# Tuning a nanobody against a Pseudomonas DUF2591 protein

The target was a DUF2591 domain-containing protein from Pseudomonas, possibly just one domain of it.

Target sequence: MIELETAALEGEPLGWAVGIALGLHLEVAPPEYGNCWRTFARYRYIATERIARYNPHEDWALGGPVSEMLELSTGPAEWDRDGKCVLRRAQAKGTDVCFEHASQLVASMRAVVYARLGRTVLVPKELC

Starting nanobody (VHH): EVQLVESGGGLVQAGGSLRLSCVASGIDVDSFFLAWYRQPPGNERDWVATIILEDIGYADSVKGRFTVSRDNAKNTLYLQMNSLEPEDTATYYCWDVFDRIWGQGTLVTVSS

The target's site combined a hydrophobic, largely helical patch (Leu22, Pro65, Val66, Met69) with a strand running into a loop (Tyr43, Arg44, Tyr45, Ile46). Its Asp59, Glu71 and Arg116 offered charged partners.

Every structure and effect described here was computed, and none was measured. Each trial mutated the baseline, the best nanobody so far. Mutated residues always belong to the binder, and numbering runs sequentially along each chain, following no antibody scheme.

## 1. Asp30 and Ile56

Asp30→Pro in CDR1 and Ile56→Ser in CDR2 replaced residues that grazed target Arg44 and Met69, respectively. Predicted affinity hardly changed, and the baseline stayed. Pro30 made no lasting contact and Ser56 remained marginal, suggesting that neither position contributed much.

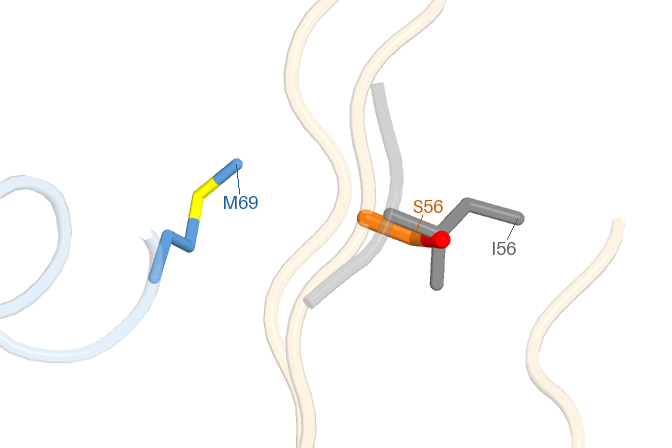
Ile56→Ser beside target Met69, with the old side chain gray, the new one orange and target residues blue. These views use one predicted model apiece and draw its polar contacts as dashes; the description keeps to bonds found in a majority of the models.

## 2. Phe98

Phe98→Met removed a CDR3 ring that lay against target Leu24, Ala41, Tyr43, Ala52 and Tyr54. The modelled interaction was about as strong as before, so the baseline kept phenylalanine. Methionine reached only Tyr43 and Tyr54, but a flexible hydrophobic chain apparently sufficed.

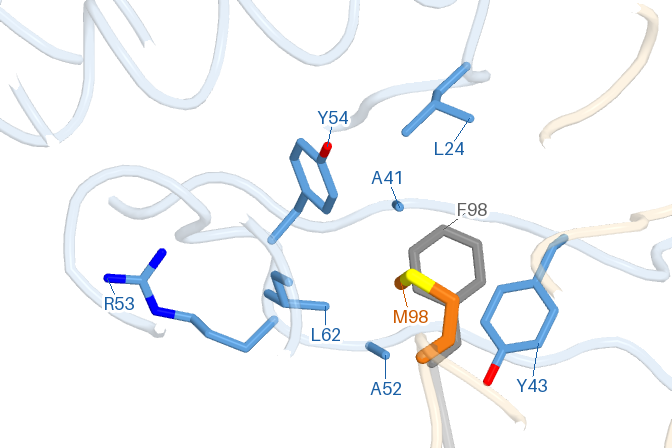
Phe98→Met among target residues including Leu24, Tyr43 and Tyr54.

## 3. Gly26, Thr50 and Ile52

Gly26→Tyr altered a CDR1 residue that brushed target Tyr45 and Ile46, while Thr50→Val and Ile52→Leu altered two CDR2 residues resting on target Met69. Predicted affinity was higher, and all three entered the baseline.

Val50 added target Pro65, and Leu52 added target Leu24 while retaining Leu22. Tyr26 had no stable partner. Better coverage of the hydrophobic patch is a plausible reason, though no mutation was isolated.

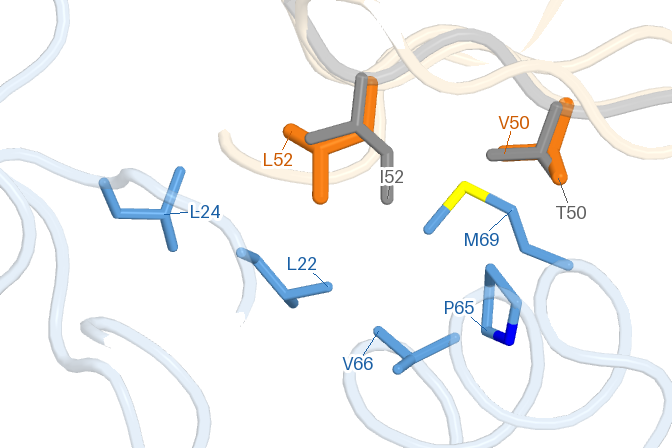
Ile52→Leu and Thr50→Val with target Leu22, Leu24, Pro65 and Met69.

## 4. Phe33, Asp99 and Arg100

This trial combined Phe33→Val, Asp99→Leu and Arg100→Met. In CDR1, Phe33 touched target Pro65. In CDR3, Asp99 hydrogen-bonded to target Tyr43 and Tyr45 and paired with Arg50, while Arg100 formed a salt bridge with target Asp59.

The modelled interaction got much weaker, and the binder could not be placed reliably. Removing two salt bridges and a ring together probably cost too much.

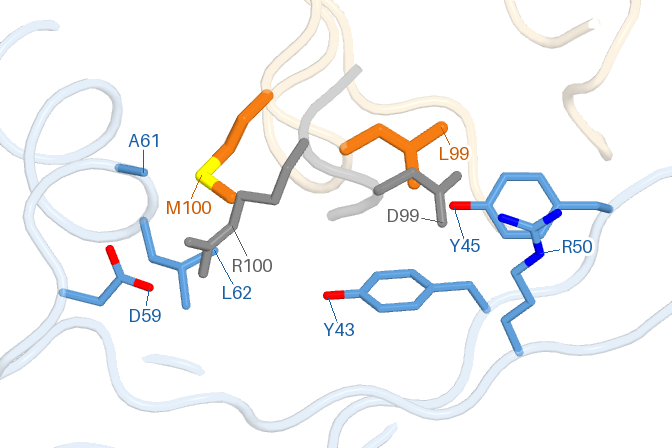
Asp99→Leu and Arg100→Met with target Tyr43, Tyr45, Arg50 and Asp59.

## 5. Asp28, Phe98 and Asp99

Asp28→Glu lengthened a CDR1 residue that skimmed target Ile46. Phe98→Tyr and Asp99→Glu enlarged two residues lying against target Tyr43. Together they were predicted to weaken binding.

Glu28 reached target Arg44. Tyr98 lost target Leu24, Ala52 and Tyr54, and Glu99 lost the hydrogen bond to target Tyr45. Even these conservative changes may have disturbed the fit of CDR3.

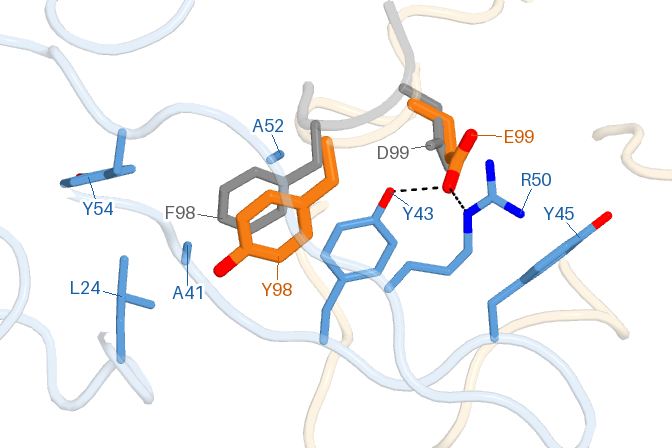
Phe98→Tyr and Asp99→Glu with target Tyr43, Tyr45, Arg50 and Tyr54.

## 6. Asp28

Asp28→Arg reversed the charge of a residue only lightly touching target Ile46. The modelled interaction got stronger, and Arg28 was carried forward.

The arginine lay along target Tyr45 and Ile46 and hydrogen-bonded to their backbone. Its reach and hydrogen-bond donors, which aspartate lacks, apparently outweighed the nearby positive charge of target Arg44.

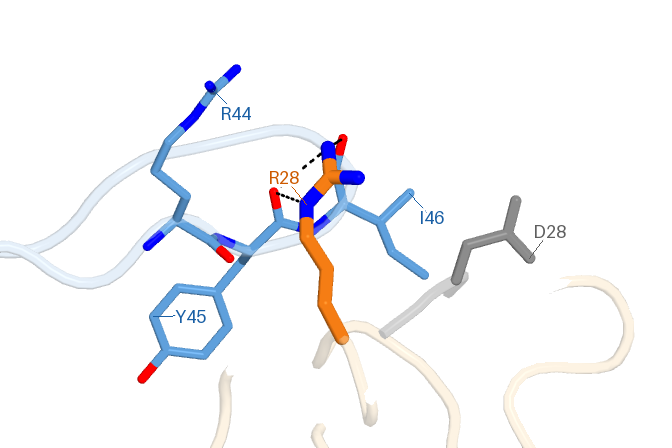
Asp28→Arg near target Arg44, Tyr45 and Ile46, with the old binder laid onto the new pose.

## 7. Val50 and Leu53

In CDR2, Val50→Gly removed a side chain touching target Met69, and Leu53→Gln replaced one resting on target Gly23. Predicted affinity was much higher, making this the new baseline.

Gln53 hydrogen-bonded to the backbone of Gly23. Gly50 scarcely met the target, but the binder's framework Trp47 gained contacts with target Pro65 and Met69. The new bond, extra room for the tryptophan, or both could be responsible.

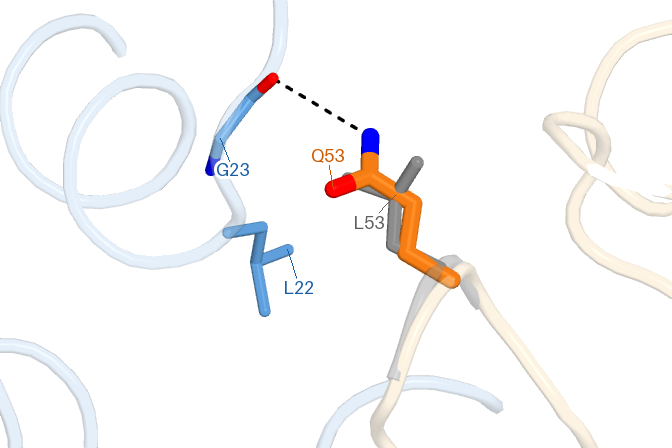
Leu53→Gln beside target Leu22 and Gly23.

## 8. Arg28, Phe33 and Asp99

Arg28→Glu and Asp99→Met changed two hydrogen-bond partners of the target's Tyr45 loop, while Phe33→Trp enlarged the ring on target Pro65, Val66 and Met69. Predicted affinity fell sharply, with no dependable pose. Lost loop bonds and crowding at the helix are both possible causes.

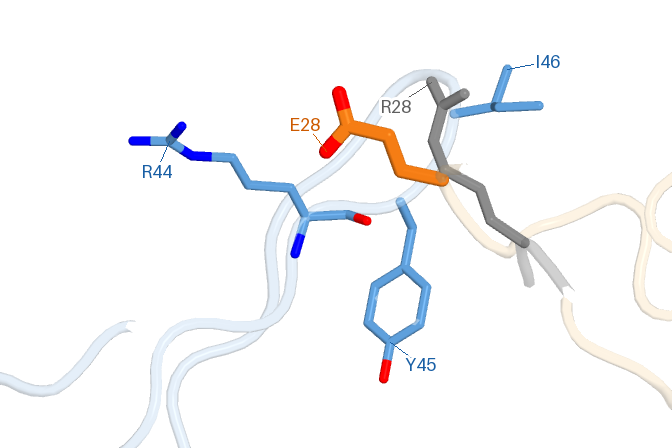
Arg28→Glu with target Arg44, Tyr45 and Ile46.

## 9. Phe32

Phe32→Trp enlarged a CDR1 ring lying across target Tyr43, Arg44 and Tyr45. The mutation was predicted to weaken binding. Tryptophan kept all three partners, but binder Arg28 stopped packing against target Tyr45, and binder Trp47 left target Pro65. The bulkier ring may have shifted how the binder sat.

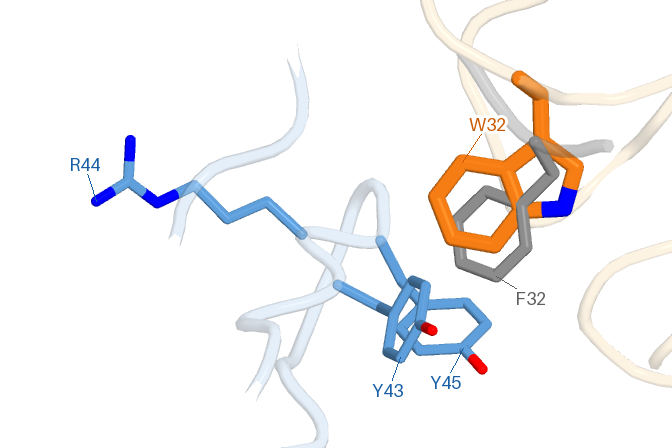
Phe32→Trp against target Tyr43, Arg44 and Tyr45.

## 10. Ile27 and Asp99

Ile27→Asn and Asp99→Ser changed two residues touching target Tyr45, the aspartate also through a hydrogen bond. The modelled interaction became far weaker.

The binder shifted, with Asn27 meeting target Arg44 and Ser99 only grazing target Tyr43. Binder Arg28 also lost Tyr45, suggesting that the contacts around this tyrosine supported one another.

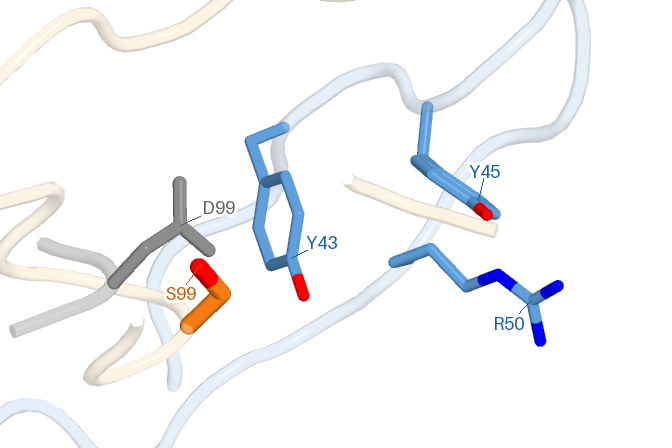
Asp99→Ser with target Tyr43, Tyr45 and Arg50.

## 11. Tyr26, Arg28 and Val97

Tyr26→Gly, Arg28→Asp and Val97→Ala came together. Tyr26 shared a backbone hydrogen bond with target Ile46, Arg28 held the same loop, and Val97 in CDR3 touched target Pro65. Predicted affinity was much lower. No trustworthy pose emerged, perhaps because support was removed at both loop and helix.

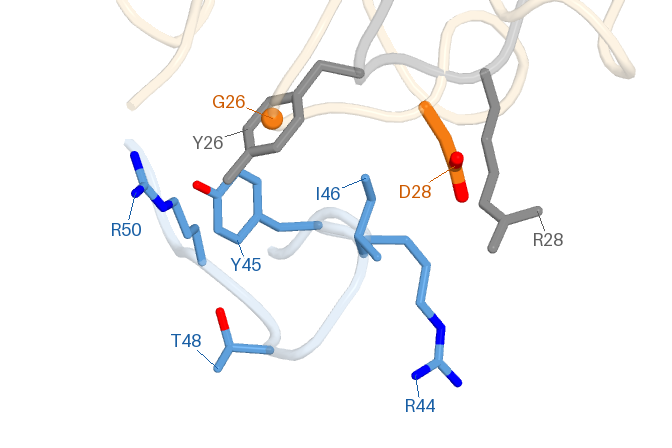
Arg28→Asp and Tyr26→Gly near target Arg44, Tyr45 and Ile46.

## 12. Phe33, Leu52 and Gly57

Phe33→Val and Leu52→Tyr altered two residues covering target Met69, and Gly57→Asp altered one just within reach of target Met69 and Glu71. The set was predicted to weaken binding greatly, and the binder's placement became uncertain. Reshaped hydrophobic packing or a new acid near Glu71 may have been the cause.

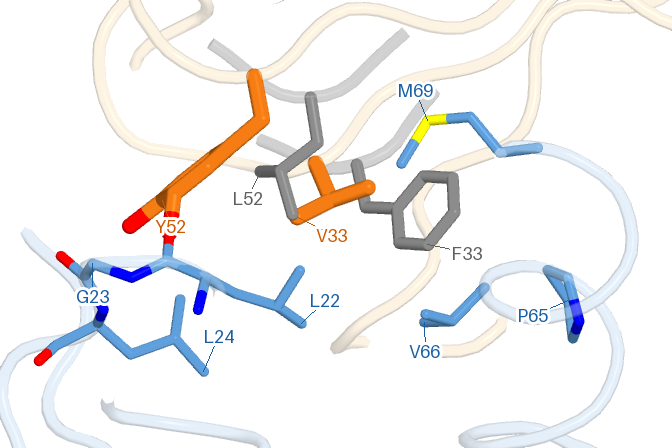
Leu52→Tyr and Phe33→Val with target Leu22, Pro65, Val66 and Met69.

## 13. Tyr26

Tyr26→Thr changed a residue whose only steady contact was its backbone bond to target Ile46. Predicted affinity dropped steeply.

That bond survived, although binder Arg28 lost its own bond to Ile46 and binder Phe32 left target Arg44. The direct contacts do not explain so large an effect; tyrosine may have helped shape CDR1.

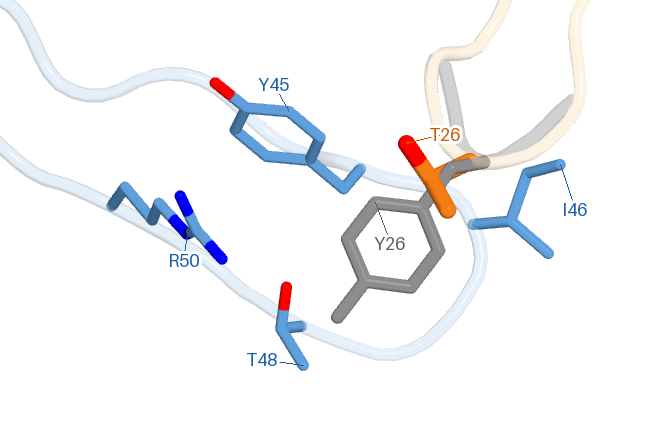
Tyr26→Thr near target Tyr45, Ile46, Thr48 and Arg50.

## 14. Arg28

Arg28→Asp restored the starting residue where arginine packed against and hydrogen-bonded to target Tyr45 and Ile46. The modelled interaction got much weaker. Aspartate merely brushed Ile46, supporting the idea that reaching the loop's backbone mattered more than complementing the charge of target Arg44.

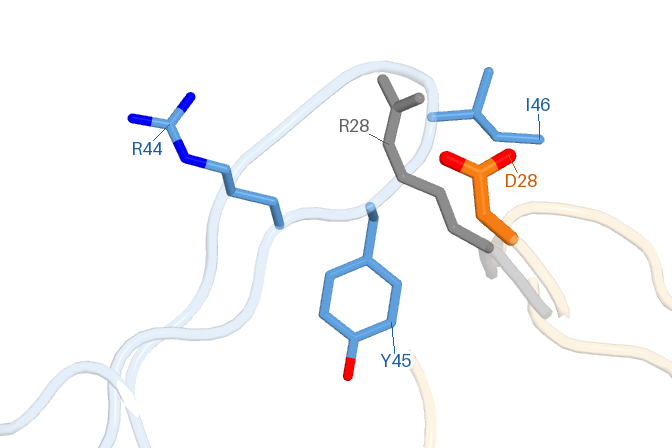
Arg28→Asp with target Arg44, Tyr45 and Ile46.

## 15. Arg28, Phe33 and Gln53

Arg28→Glu and Gln53→Thr replaced residues bonded to the target's backbone, at the Tyr45 loop and Gly23 respectively. Phe33→Asn replaced the ring on the helical patch. Predicted affinity was far lower, and no pose was convincing. Glutamate cannot donate arginine's hydrogen bonds, and asparagine probably suited the hydrophobic surface poorly.

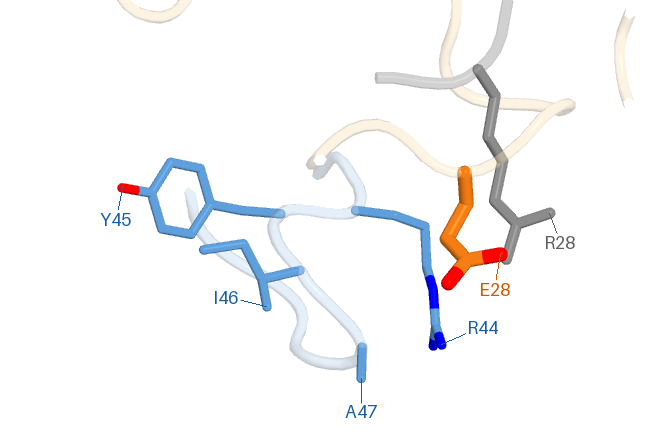
Arg28→Glu beside target Arg44, Tyr45, Ile46 and Ala47.

## 16. Arg28, Leu52 and Asp55

Arg28→Phe, at the target's Tyr45 loop, accompanied Leu52→Ile and Asp55→Leu in CDR2. Leu52 touched target Leu22 and Met69; Asp55 touched target Met69 and Leu70 and paired with Arg116. The modelled interaction weakened greatly.

In a shifted pose, Ile52 and Leu55 still packed, but the salt bridge was gone and Phe28 had no stable contact. Hydrophobic bulk seemingly could not replace the polar bonds.

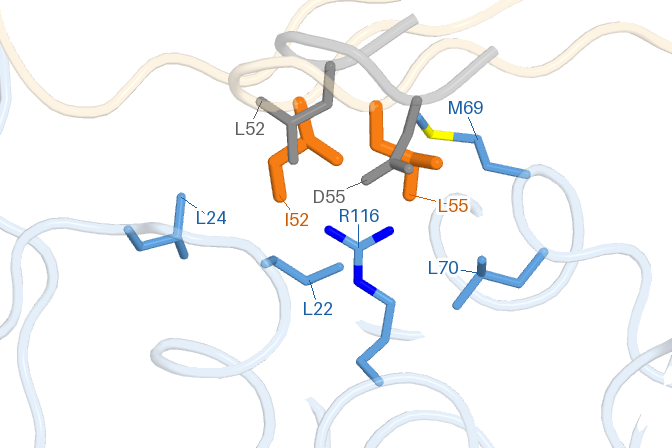
Asp55→Leu and Leu52→Ile with target Leu22, Met69, Leu70 and Arg116.

## 17. Phe32, Asp55 and Arg100

Phe32→Asn removed the ring spanning target Tyr43 to Tyr45, while Asp55→Asn and Arg100→Lys changed the partners of target Arg116 and Asp59. Predicted affinity was much lower.

Lys100 kept its salt bridge, Asn55 held Arg116 by a hydrogen bond instead, and Asn32 touched only Tyr43. Binder Arg28 lost its bonds to target Tyr45 and Ile46, so a rearranged CDR1 may have contributed.

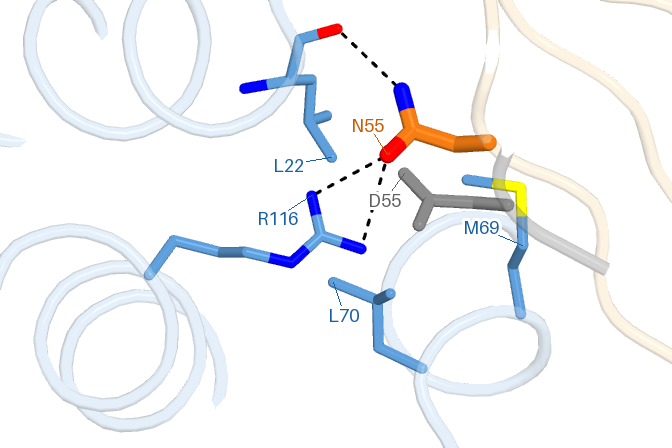
Asp55→Asn with target Leu22, Met69, Leu70 and Arg116.

## 18. Tyr26, Ile27 and Ile51

Tyr26→Gln and Ile27→Lys changed residues contacting target Ile46 and Tyr45, respectively, and Ile51→Lys changed one that skimmed target Met69. They were predicted to weaken binding substantially.

Gln26 kept the backbone bond, Lys27 touched target Tyr43 and Tyr45, and Lys51 stayed peripheral. However, binder Arg28 lost both loop hydrogen bonds, hinting at an indirect cost.

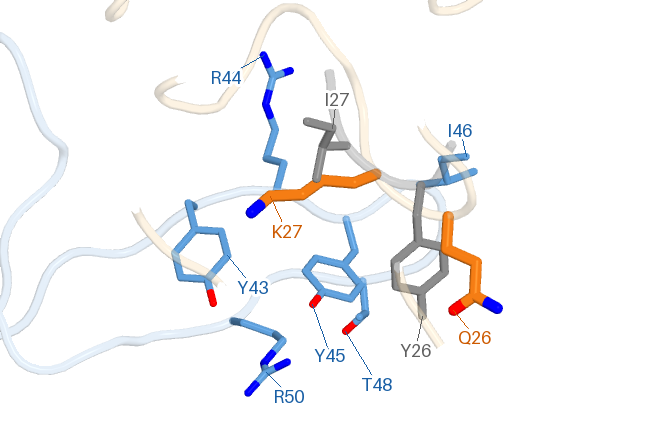
Ile27→Lys and Tyr26→Gln near target Tyr43, Tyr45 and Ile46.

## 19. Arg28 and Phe32

Arg28→Val and Phe32→Asp shortened two side chains that together covered target Tyr43 through Ile46. The modelled interaction was far weaker. Val28 found no lasting partner, Asp32 made only glancing contacts, and binder Tyr26 and Ile27 lost their hold too. CDR1 had apparently loosened from the loop.

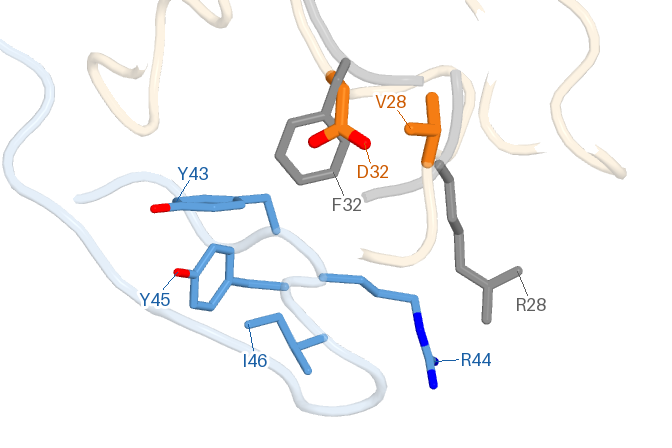
Phe32→Asp and Arg28→Val with target Tyr43, Arg44, Tyr45 and Ile46.

## What this target wants from a binder

The best design came from trial 7 and carried Gly26→Tyr, Asp28→Arg, Thr50→Gly, Ile52→Leu and Leu53→Gln. Its predicted affinity was much higher than the starting nanobody's, and its interface was modelled with confidence.

Final sequence: EVQLVESGGGLVQAGGSLRLSCVASYIRVDSFFLAWYRQPPGNERDWVAGILQEDIGYADSVKGRFTVSRDNAKNTLYLQMNSLEPEDTATYYCWDVFDRIWGQGTLVTVSS

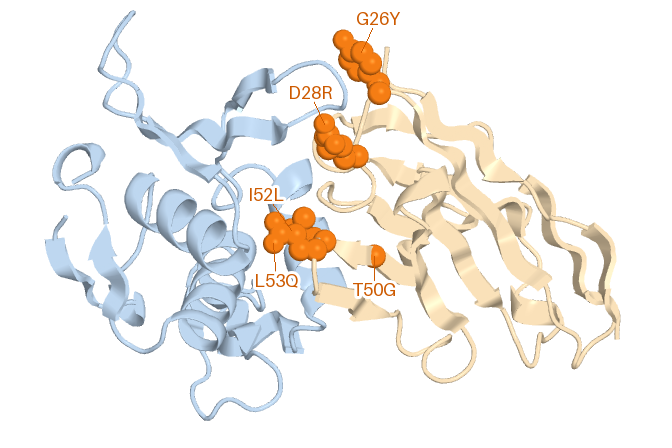
The final complex, with the target pale blue, the binder pale orange and side chains differing from the start as orange spheres.

At the target's Tyr43 to Ile46 stretch, the predictions favored binder Arg28 for bonding to the backbone, Phe32 over tryptophan, and Tyr26 over threonine. Single mutations supported each choice. Binder Ile27 and Asp99 also held target Tyr45, though they were only changed in combinations.

At the hydrophobic patch, the favored binder presented nonpolar Phe33, Trp47, Leu52 and Val97, with tiny Gly50 and hydrogen-bonding Gln53 arriving as a pair. Its Asp55 and Arg100 supplied salt bridges to target Arg116 and Asp59. None of these contributions was isolated. Binder position 98 accepted either phenylalanine or methionine.

The predictions argued against acidic or hydrophobic replacements for binder Arg28, and against combinations that stripped the rings from positions 32 and 33 or the charges from 55, 99 and 100.